This is a set of computed trials of a minibinder against Pyridoxamine 5'-phosphate oxidase family protein, from a Geodermatophilaceae bacterium.

Target sequence: MEPVADRPFMPGYGVPAEGGDLLPFSYAEQRLTEAVNYWLSTVAPDGAPHLMPVWAVWLDGTAQFSTGSESRKTKNLRAEPRCTIAPQCSNDAELVVVEGHARQVRASGLPAFAAAVEAKYSFDMSGMLDQPVFAVVPGKIIALDETFSAHATRWTFPGRSRS

Starting binder sequence: LLLQVLNSPDDALYTLDNVYDVAEILFPKALEKNNDDGNDSEEEIERKRETFFRIVRSMIKHPIRRYNIGPELIFTGEAVRLIIFLIVAHFF

Every structure and every effect on binding described here is computed, not measured, and may be mistaken.

The starting design is the first template; a mutant predicted to bind better replaces it, and otherwise the template stays. Take V56G + E78K. V56 is in the binder's helix 3 and E78 in its helix 4, and neither has a steady contact with the target. Is this mutant predicted to be better, worse or a tie?

Worse, by prediction, so the template stays. The model settles on no reliable placement for the mutant, so there are no new contacts to read. As neither old side chain holds the target, the contacts don't explain the loss.

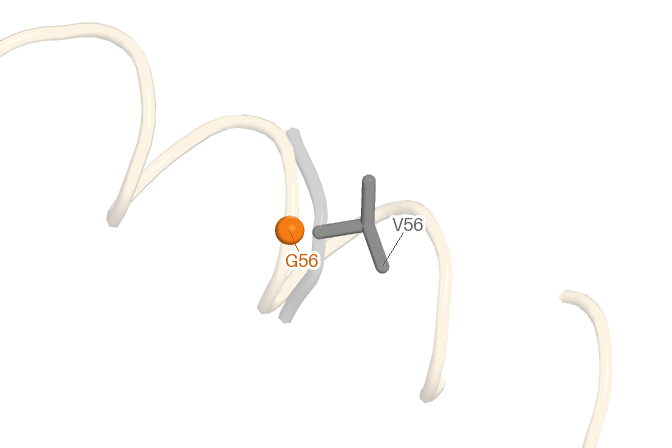
Close-up of V56G, coloured with the old side chain gray, the new one orange and target residues blue, though none is close enough to be drawn. Only one of the repeated predictions is pictured each time, with dashes for its possible hydrogen bonds; the text counts only contacts that most of the models share.

Next comes K33Y + S58T. K33, in the binder's helix 2, only grazes the target's H50 and R72. S58, in helix 3, makes similarly light contact with the target's F123, G127 and M128. Does the pair of swaps hurt the predicted binding?

No, it is predicted to help, and both swaps join the template. Y33 now hydrogen-bonds to H50 and lies against H50 and R72, while T58 rests on F123 and M128. There are costs: the binder's N34 loses its contacts with E70, F85 loses N37, and D36 ends up near E70, which is also negative. A neutral aromatic probably suits the place beside R72 better than a second positive charge, but the trial can't say which swap matters more.

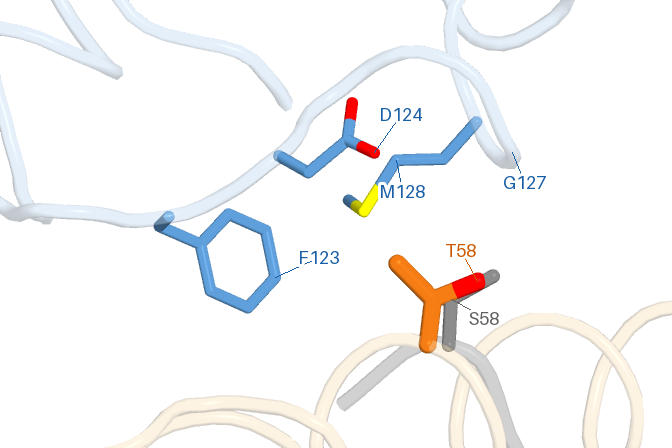
Close-up of S58T with target residues F123, D124, G127 and M128.

Now R54N + V88K. R54, in helix 3, forms a salt bridge with the target's D130, and its side chain hydrogen-bonds to the backbone of G127. V88, in helix 4, lightly touches the target's M52 and K73. Do these swaps cost anything in predicted binding?

Yes, a great deal of binding is predicted to be lost, and the template is unchanged. No trustworthy pose comes out, so the new contacts are unknown. Asparagine has no charge to offer D130, which may be part of the reason, though V88K changes at the same time.

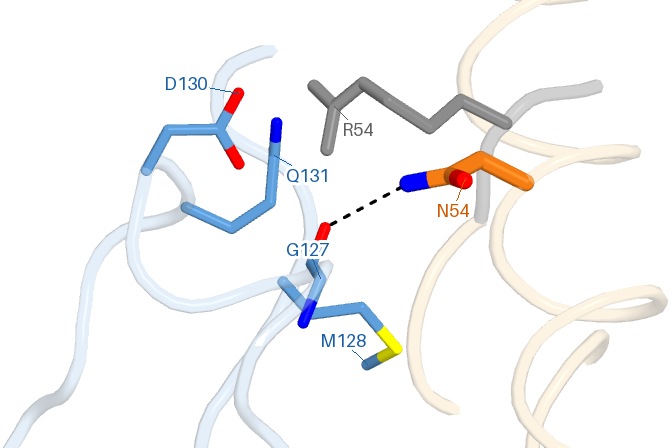
Close-up of R54N with target residues G127, M128, D130 and Q131.

Consider D36T + P63K. D36 is in the loop after helix 2, where it forms a salt bridge with the target's K75 despite having E70 nearby. P63, in helix 3, sits against the target's S122. How do the swaps affect the predicted favourability of binding?

It goes down, so neither swap is kept. T36 and K63 both lack steady target contacts, though the binder's H62 gains a side-chain hydrogen bond to the backbone of S122. The likeliest reason is that threonine, being uncharged, can't replace the salt bridge to K75, but the two swaps aren't separated.

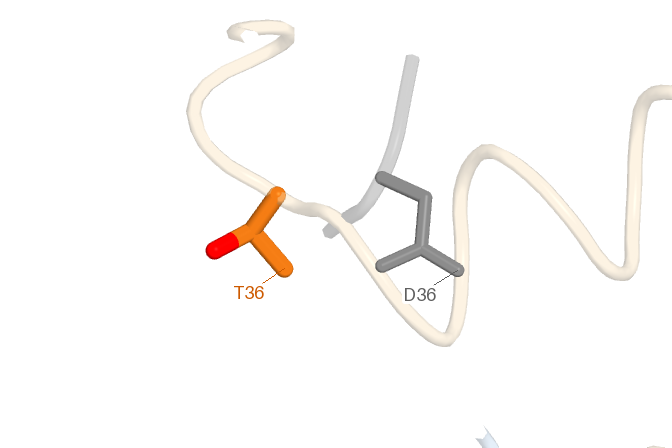
Close-up of D36T, with the old binder laid onto the new pose and no target residue close enough to be drawn.

Next, R54H + A89E. R54 still holds D130 and the backbone of G127. A89, in helix 4, makes a hydrogen bond from its own backbone to the target's K73. Better, worse or a tie?

Much worse, the model predicts, and the template stands. Again the mutant has no dependable pose, so its contacts can't be described. Histidine is mostly neutral at ordinary pH and would probably pair less well with D130, but A89E may share the blame.

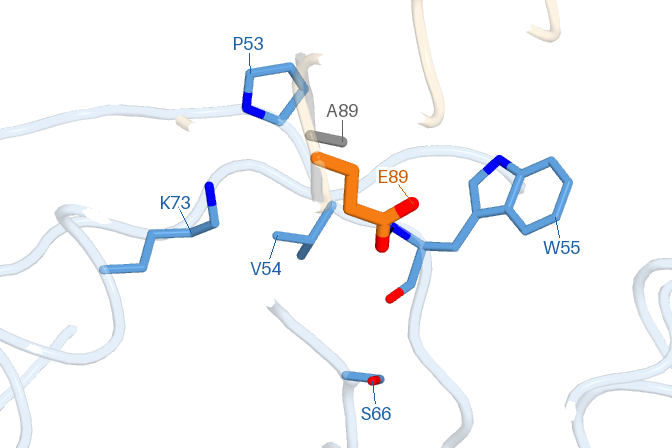
Close-up of A89E with target residues P53, V54, W55, S66 and K73.

H90F is a single swap near the end of helix 4. H90 lies against the target's T67, G68, M128 and Q131. Its backbone hydrogen-bonds to T67 and to the backbone of G68, and its side chain makes a further hydrogen bond to the backbone of G68. Does the swap hurt predicted binding?

No, it is expected to help, and F90 enters the template. The side-chain hydrogen bond is gone, but both backbone links remain, and F90 covers the same four residues plus S66. F85 also regains contact with N37. A larger, less polar ring probably suits this surface better than histidine does.

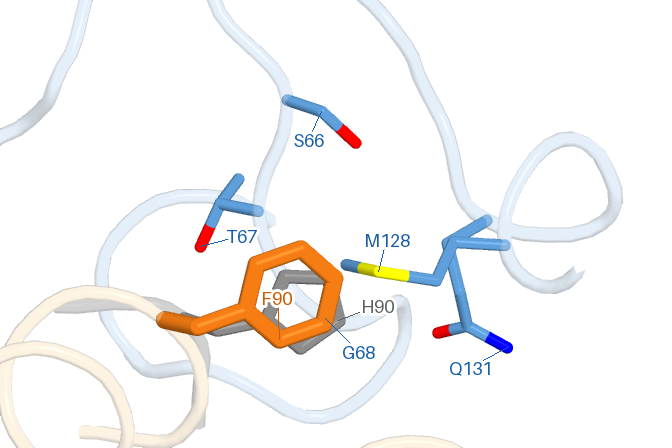
Close-up of H90F with target residues S66, T67, G68, M128 and Q131.

F85L is also in helix 4, where F85 lies against the target's N37 and P53. Does trading phenylalanine for leucine cost any predicted binding?

Yes, some is predicted to be lost, and F85 stays. L85 only brushes P53 and no longer reaches N37. The smaller, non-aromatic side chain probably covers too little of the target here.

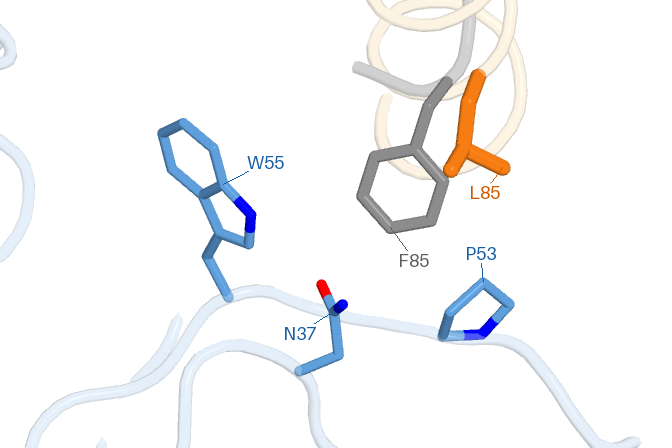
Close-up of F85L with target residues N37, P53 and W55.

F92R changes the binder's last residue, which is in a loop just past helix 4. F92 is held by hydrogen bonding between its own backbone and that of the target's R72. What happens to the predicted favourability of binding?

It falls, and the template keeps F92. R92 retains the backbone pairing and even packs against M52. Elsewhere, Y33 loses its hydrogen bond to H50, and N34 gives up S71 and the backbone of R72 while regaining E70. Another positive charge close to R72 and K73 is a plausible cause.

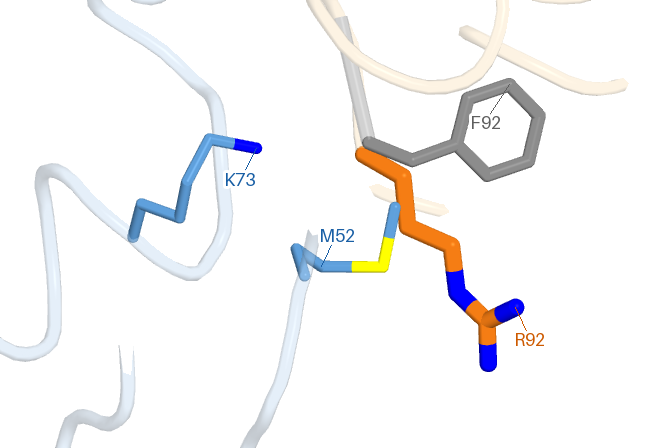
Close-up of F92R with target residues M52 and K73.

D36W returns to the loop after helix 2, where D36 now forms salt bridges with both R72 and K75 of the target. Better, worse or a tie?

Worse, according to the prediction, and D36 stays. W36 does find contacts of its own: it lies against E70 and its side chain hydrogen-bonds to that residue's backbone. Meanwhile H62 trades W55 for D124, and F85 loses N37. The new contacts probably don't repay the loss of a negative charge facing two positive ones.

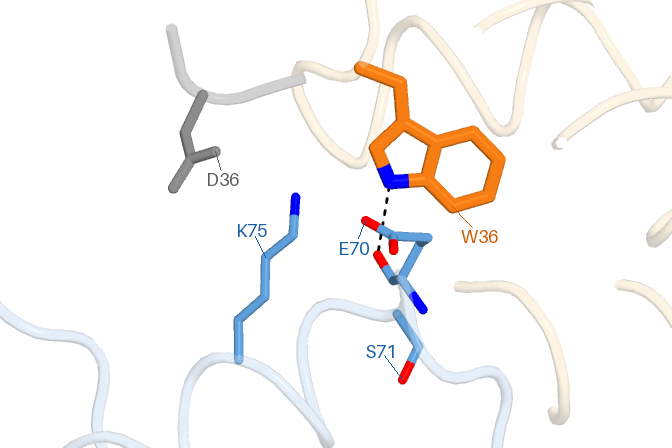
Close-up of D36W, with the old binder laid onto the new pose and target residues E70, S71 and K75.

N35D is next door in the same loop. N35 has only a faint contact with the target's K75. Does the swap hurt predicted binding?

No, binding is predicted to be essentially unchanged, and the template keeps N35. D35 has no steady contact with the target. The added negative charge evidently doesn't engage K75 in the model, and there was little contact to lose.

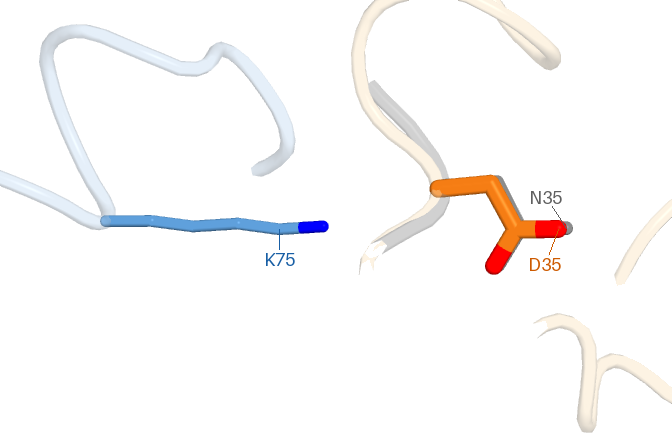
Close-up of N35D with target residue K75.

F92H goes back to the last residue, where F92 still pairs backbone to backbone with the target's R72. Does histidine cost anything in predicted binding?

No cost is predicted: binding holds about level, and F92 remains in the template. H92 keeps the backbone pairing and rests on M52, as R92 did. Histidine is mostly neutral, so it probably avoids much of the charge problem suspected for arginine.

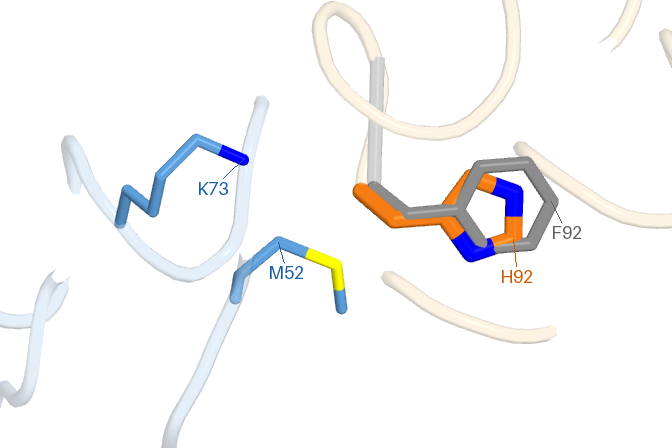
Close-up of F92H with target residues M52 and K73.

F91T affects the residue at the end of helix 4, where F91 barely meets the target's S71. How does the predicted favourability of binding respond?

It goes down, so F91 stays. T91 has the same slight contact with S71, and Y33 even gains contact with M52. Nothing in these contacts explains the loss.

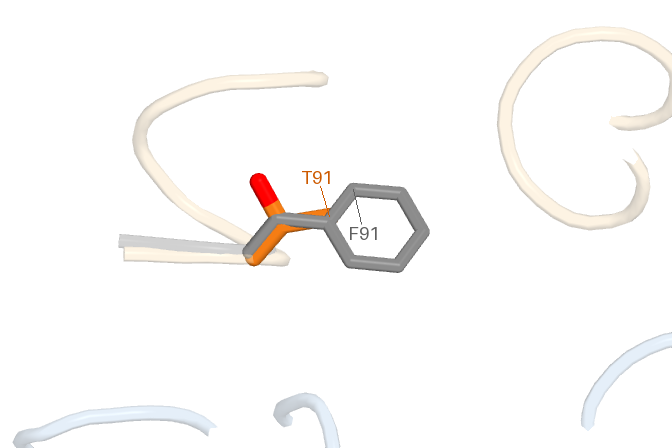
Close-up of F91T, with no target residue close enough to be drawn.

R65Y + L86I pairs helix 3 with helix 4. R65 forms a salt bridge with the target's E118, and its side chain hydrogen-bonds to the backbone of S122. L86 packs against the target's W55. Better, worse or a tie?

Worse, by the model's estimate, and neither swap is kept. Y65 merely grazes W55, while I86 still packs there as leucine did. Losing the positive charge that faces E118 is the likelier reason, but no mutant tests either swap alone.

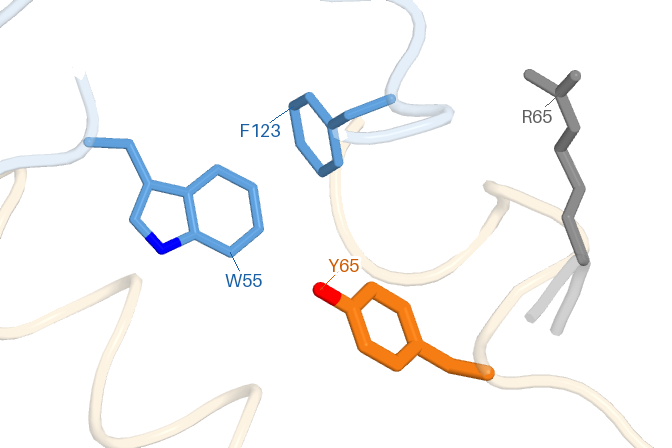
Close-up of R65Y, with the old binder laid onto the new pose and target residues W55 and F123.

In R54E + F90M, R54 again starts with D130 and the backbone of G127. F90 covers the target's S66, T67, G68, M128 and Q131, with backbone hydrogen bonds to T67 and G68. Do these swaps hurt predicted binding?

Yes, severely, the prediction says, and the template is untouched. No believable pose emerges to show what E54 or M90 would contact. Glutamate would put a negative charge where arginine met the negative D130, a likely source of trouble, though F90M could contribute.

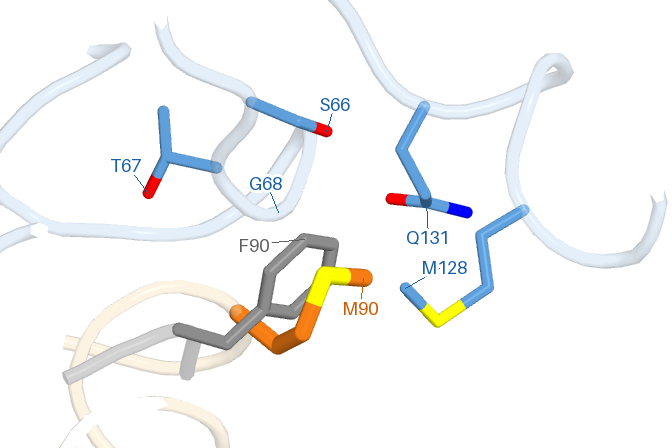
Close-up of F90M with target residues S66, T67, G68, M128 and Q131.

N35S + E72D changes two loop residues. N35 still has just its faint contact with K75, and E72, in the loop between helices 3 and 4, has no steady contact with the target. Does the pair cost any predicted binding?

No, the model predicts a gain, and both swaps join the template. The backbone of S35 now hydrogen-bonds to R72, and N34 packs on E70 again. D72, like E72, has no steady contact. The new contacts near position 35 may account for the gain, but E72D can't be ruled out as a contributor.

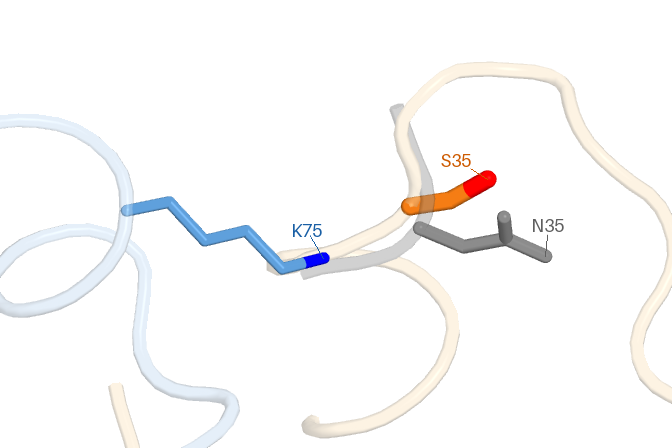
Close-up of N35S with target residue K75.

P63A is a single swap in helix 3. In the current template, P63 has no steady contact with the target. Which way does the predicted favourability of binding move?

It goes up, and A63 becomes part of the template. Yet A63 has no steady target contact either, and the neighbouring H62 loses its side-chain hydrogen bond to the backbone of Y121. The contacts therefore leave the gain unexplained.

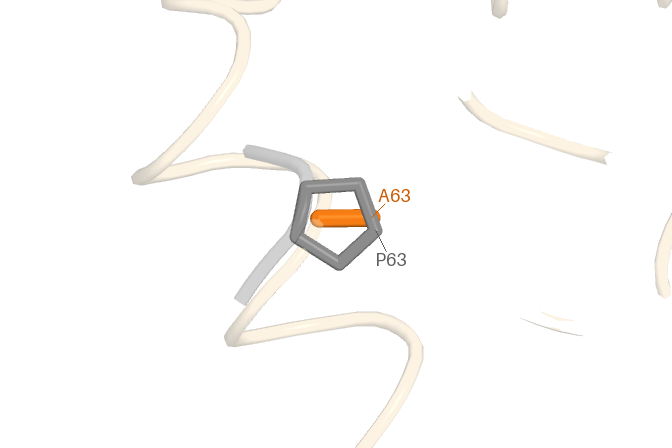
Close-up of P63A, with no target residue close enough to be drawn.

Finally, I55T + F90Y. I55, in helix 3, packs on the target's M128 and Q131. F90 lies over S66, T67, G68, M128 and Q131, with its backbone bonded to T67 and G68. Better, worse or a tie?

Far worse, the model predicts, so both swaps are dropped. T55 keeps M128 but loses Q131, while Y90 keeps every contact F90 had. R54's side chain also loses its hydrogen bond to the backbone of G127. Threonine is smaller and more polar than isoleucine, which may weaken this patch, but the effect of Y90 isn't separated.

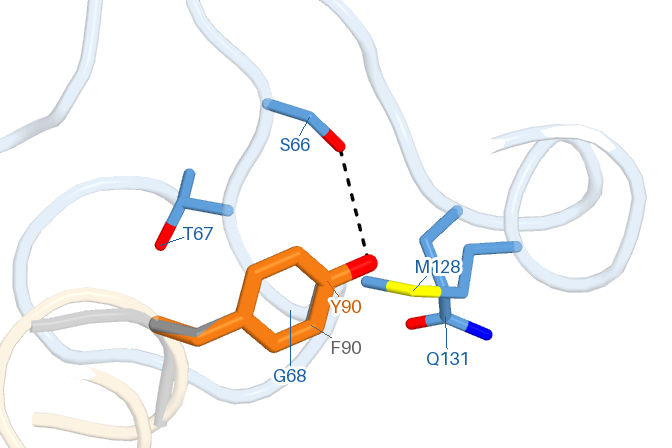
Close-up of F90Y with target residues S66, T67, G68, M128 and Q131.

The last template is therefore the best design overall. It differs from the start by K33Y, N35S, S58T, P63A, E72D and H90F, and is predicted to bind far better than the start.

Final binder sequence: LLLQVLNSPDDALYTLDNVYDVAEILFPKALEYNSDDGNDSEEEIERKRETFFRIVRTMIKHAIRRYNIGPDLIFTGEAVRLIIFLIVAFFF

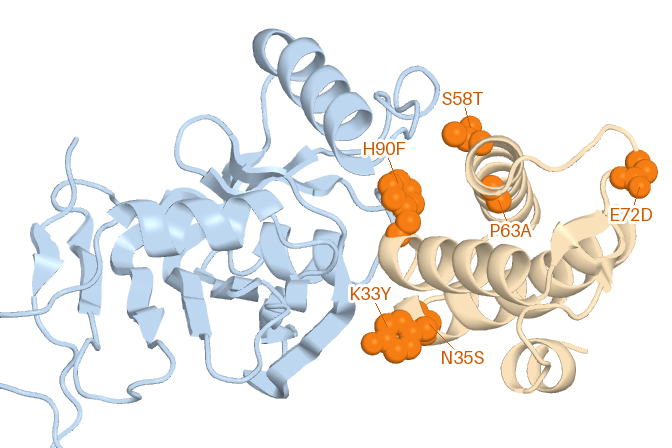
The whole final complex, with the target pale blue, the binder pale orange and the side chains that differ from the start shown as orange spheres.

What does this target want from a binder? The predictions favor matching its charges first. Position 36 should be negative to meet R72 and K75: threonine and tryptophan both fare worse there, though threonine came with P63K. Position 54 appears to need arginine for D130 and the backbone of G127. Asparagine, histidine and glutamate are all followed by large predicted losses, but always alongside another swap. Arginine at 65, facing E118, also looks worth keeping, with the same caution.

Next come the greasy and aromatic contacts. Phenylalanine is favored over leucine at 85, against P53 and its surroundings, and over histidine at 90, against the patch from S66 to G68 with M128 and Q131. Methionine and tyrosine at 90 were tried only in poor pairs, so neither is settled. Isoleucine at 55 and leucine at 86 supply further packing, on M128 with Q131 and on W55. Tyrosine at 33 and threonine at 58 did well together, reaching H50 with R72 and F123 with M128.

At 92 the backbone pairing with R72 survives every swap tried, so the side chain is freer, but arginine is best avoided beside R72 and K73. Position 35 tolerates aspartate, and serine did well alongside E72D.

Some preferences have no visible cause: phenylalanine over threonine at 91, alanine over proline at 63, and the loss with V56G + E78K. A residue that hardly touches the target can still matter to the prediction.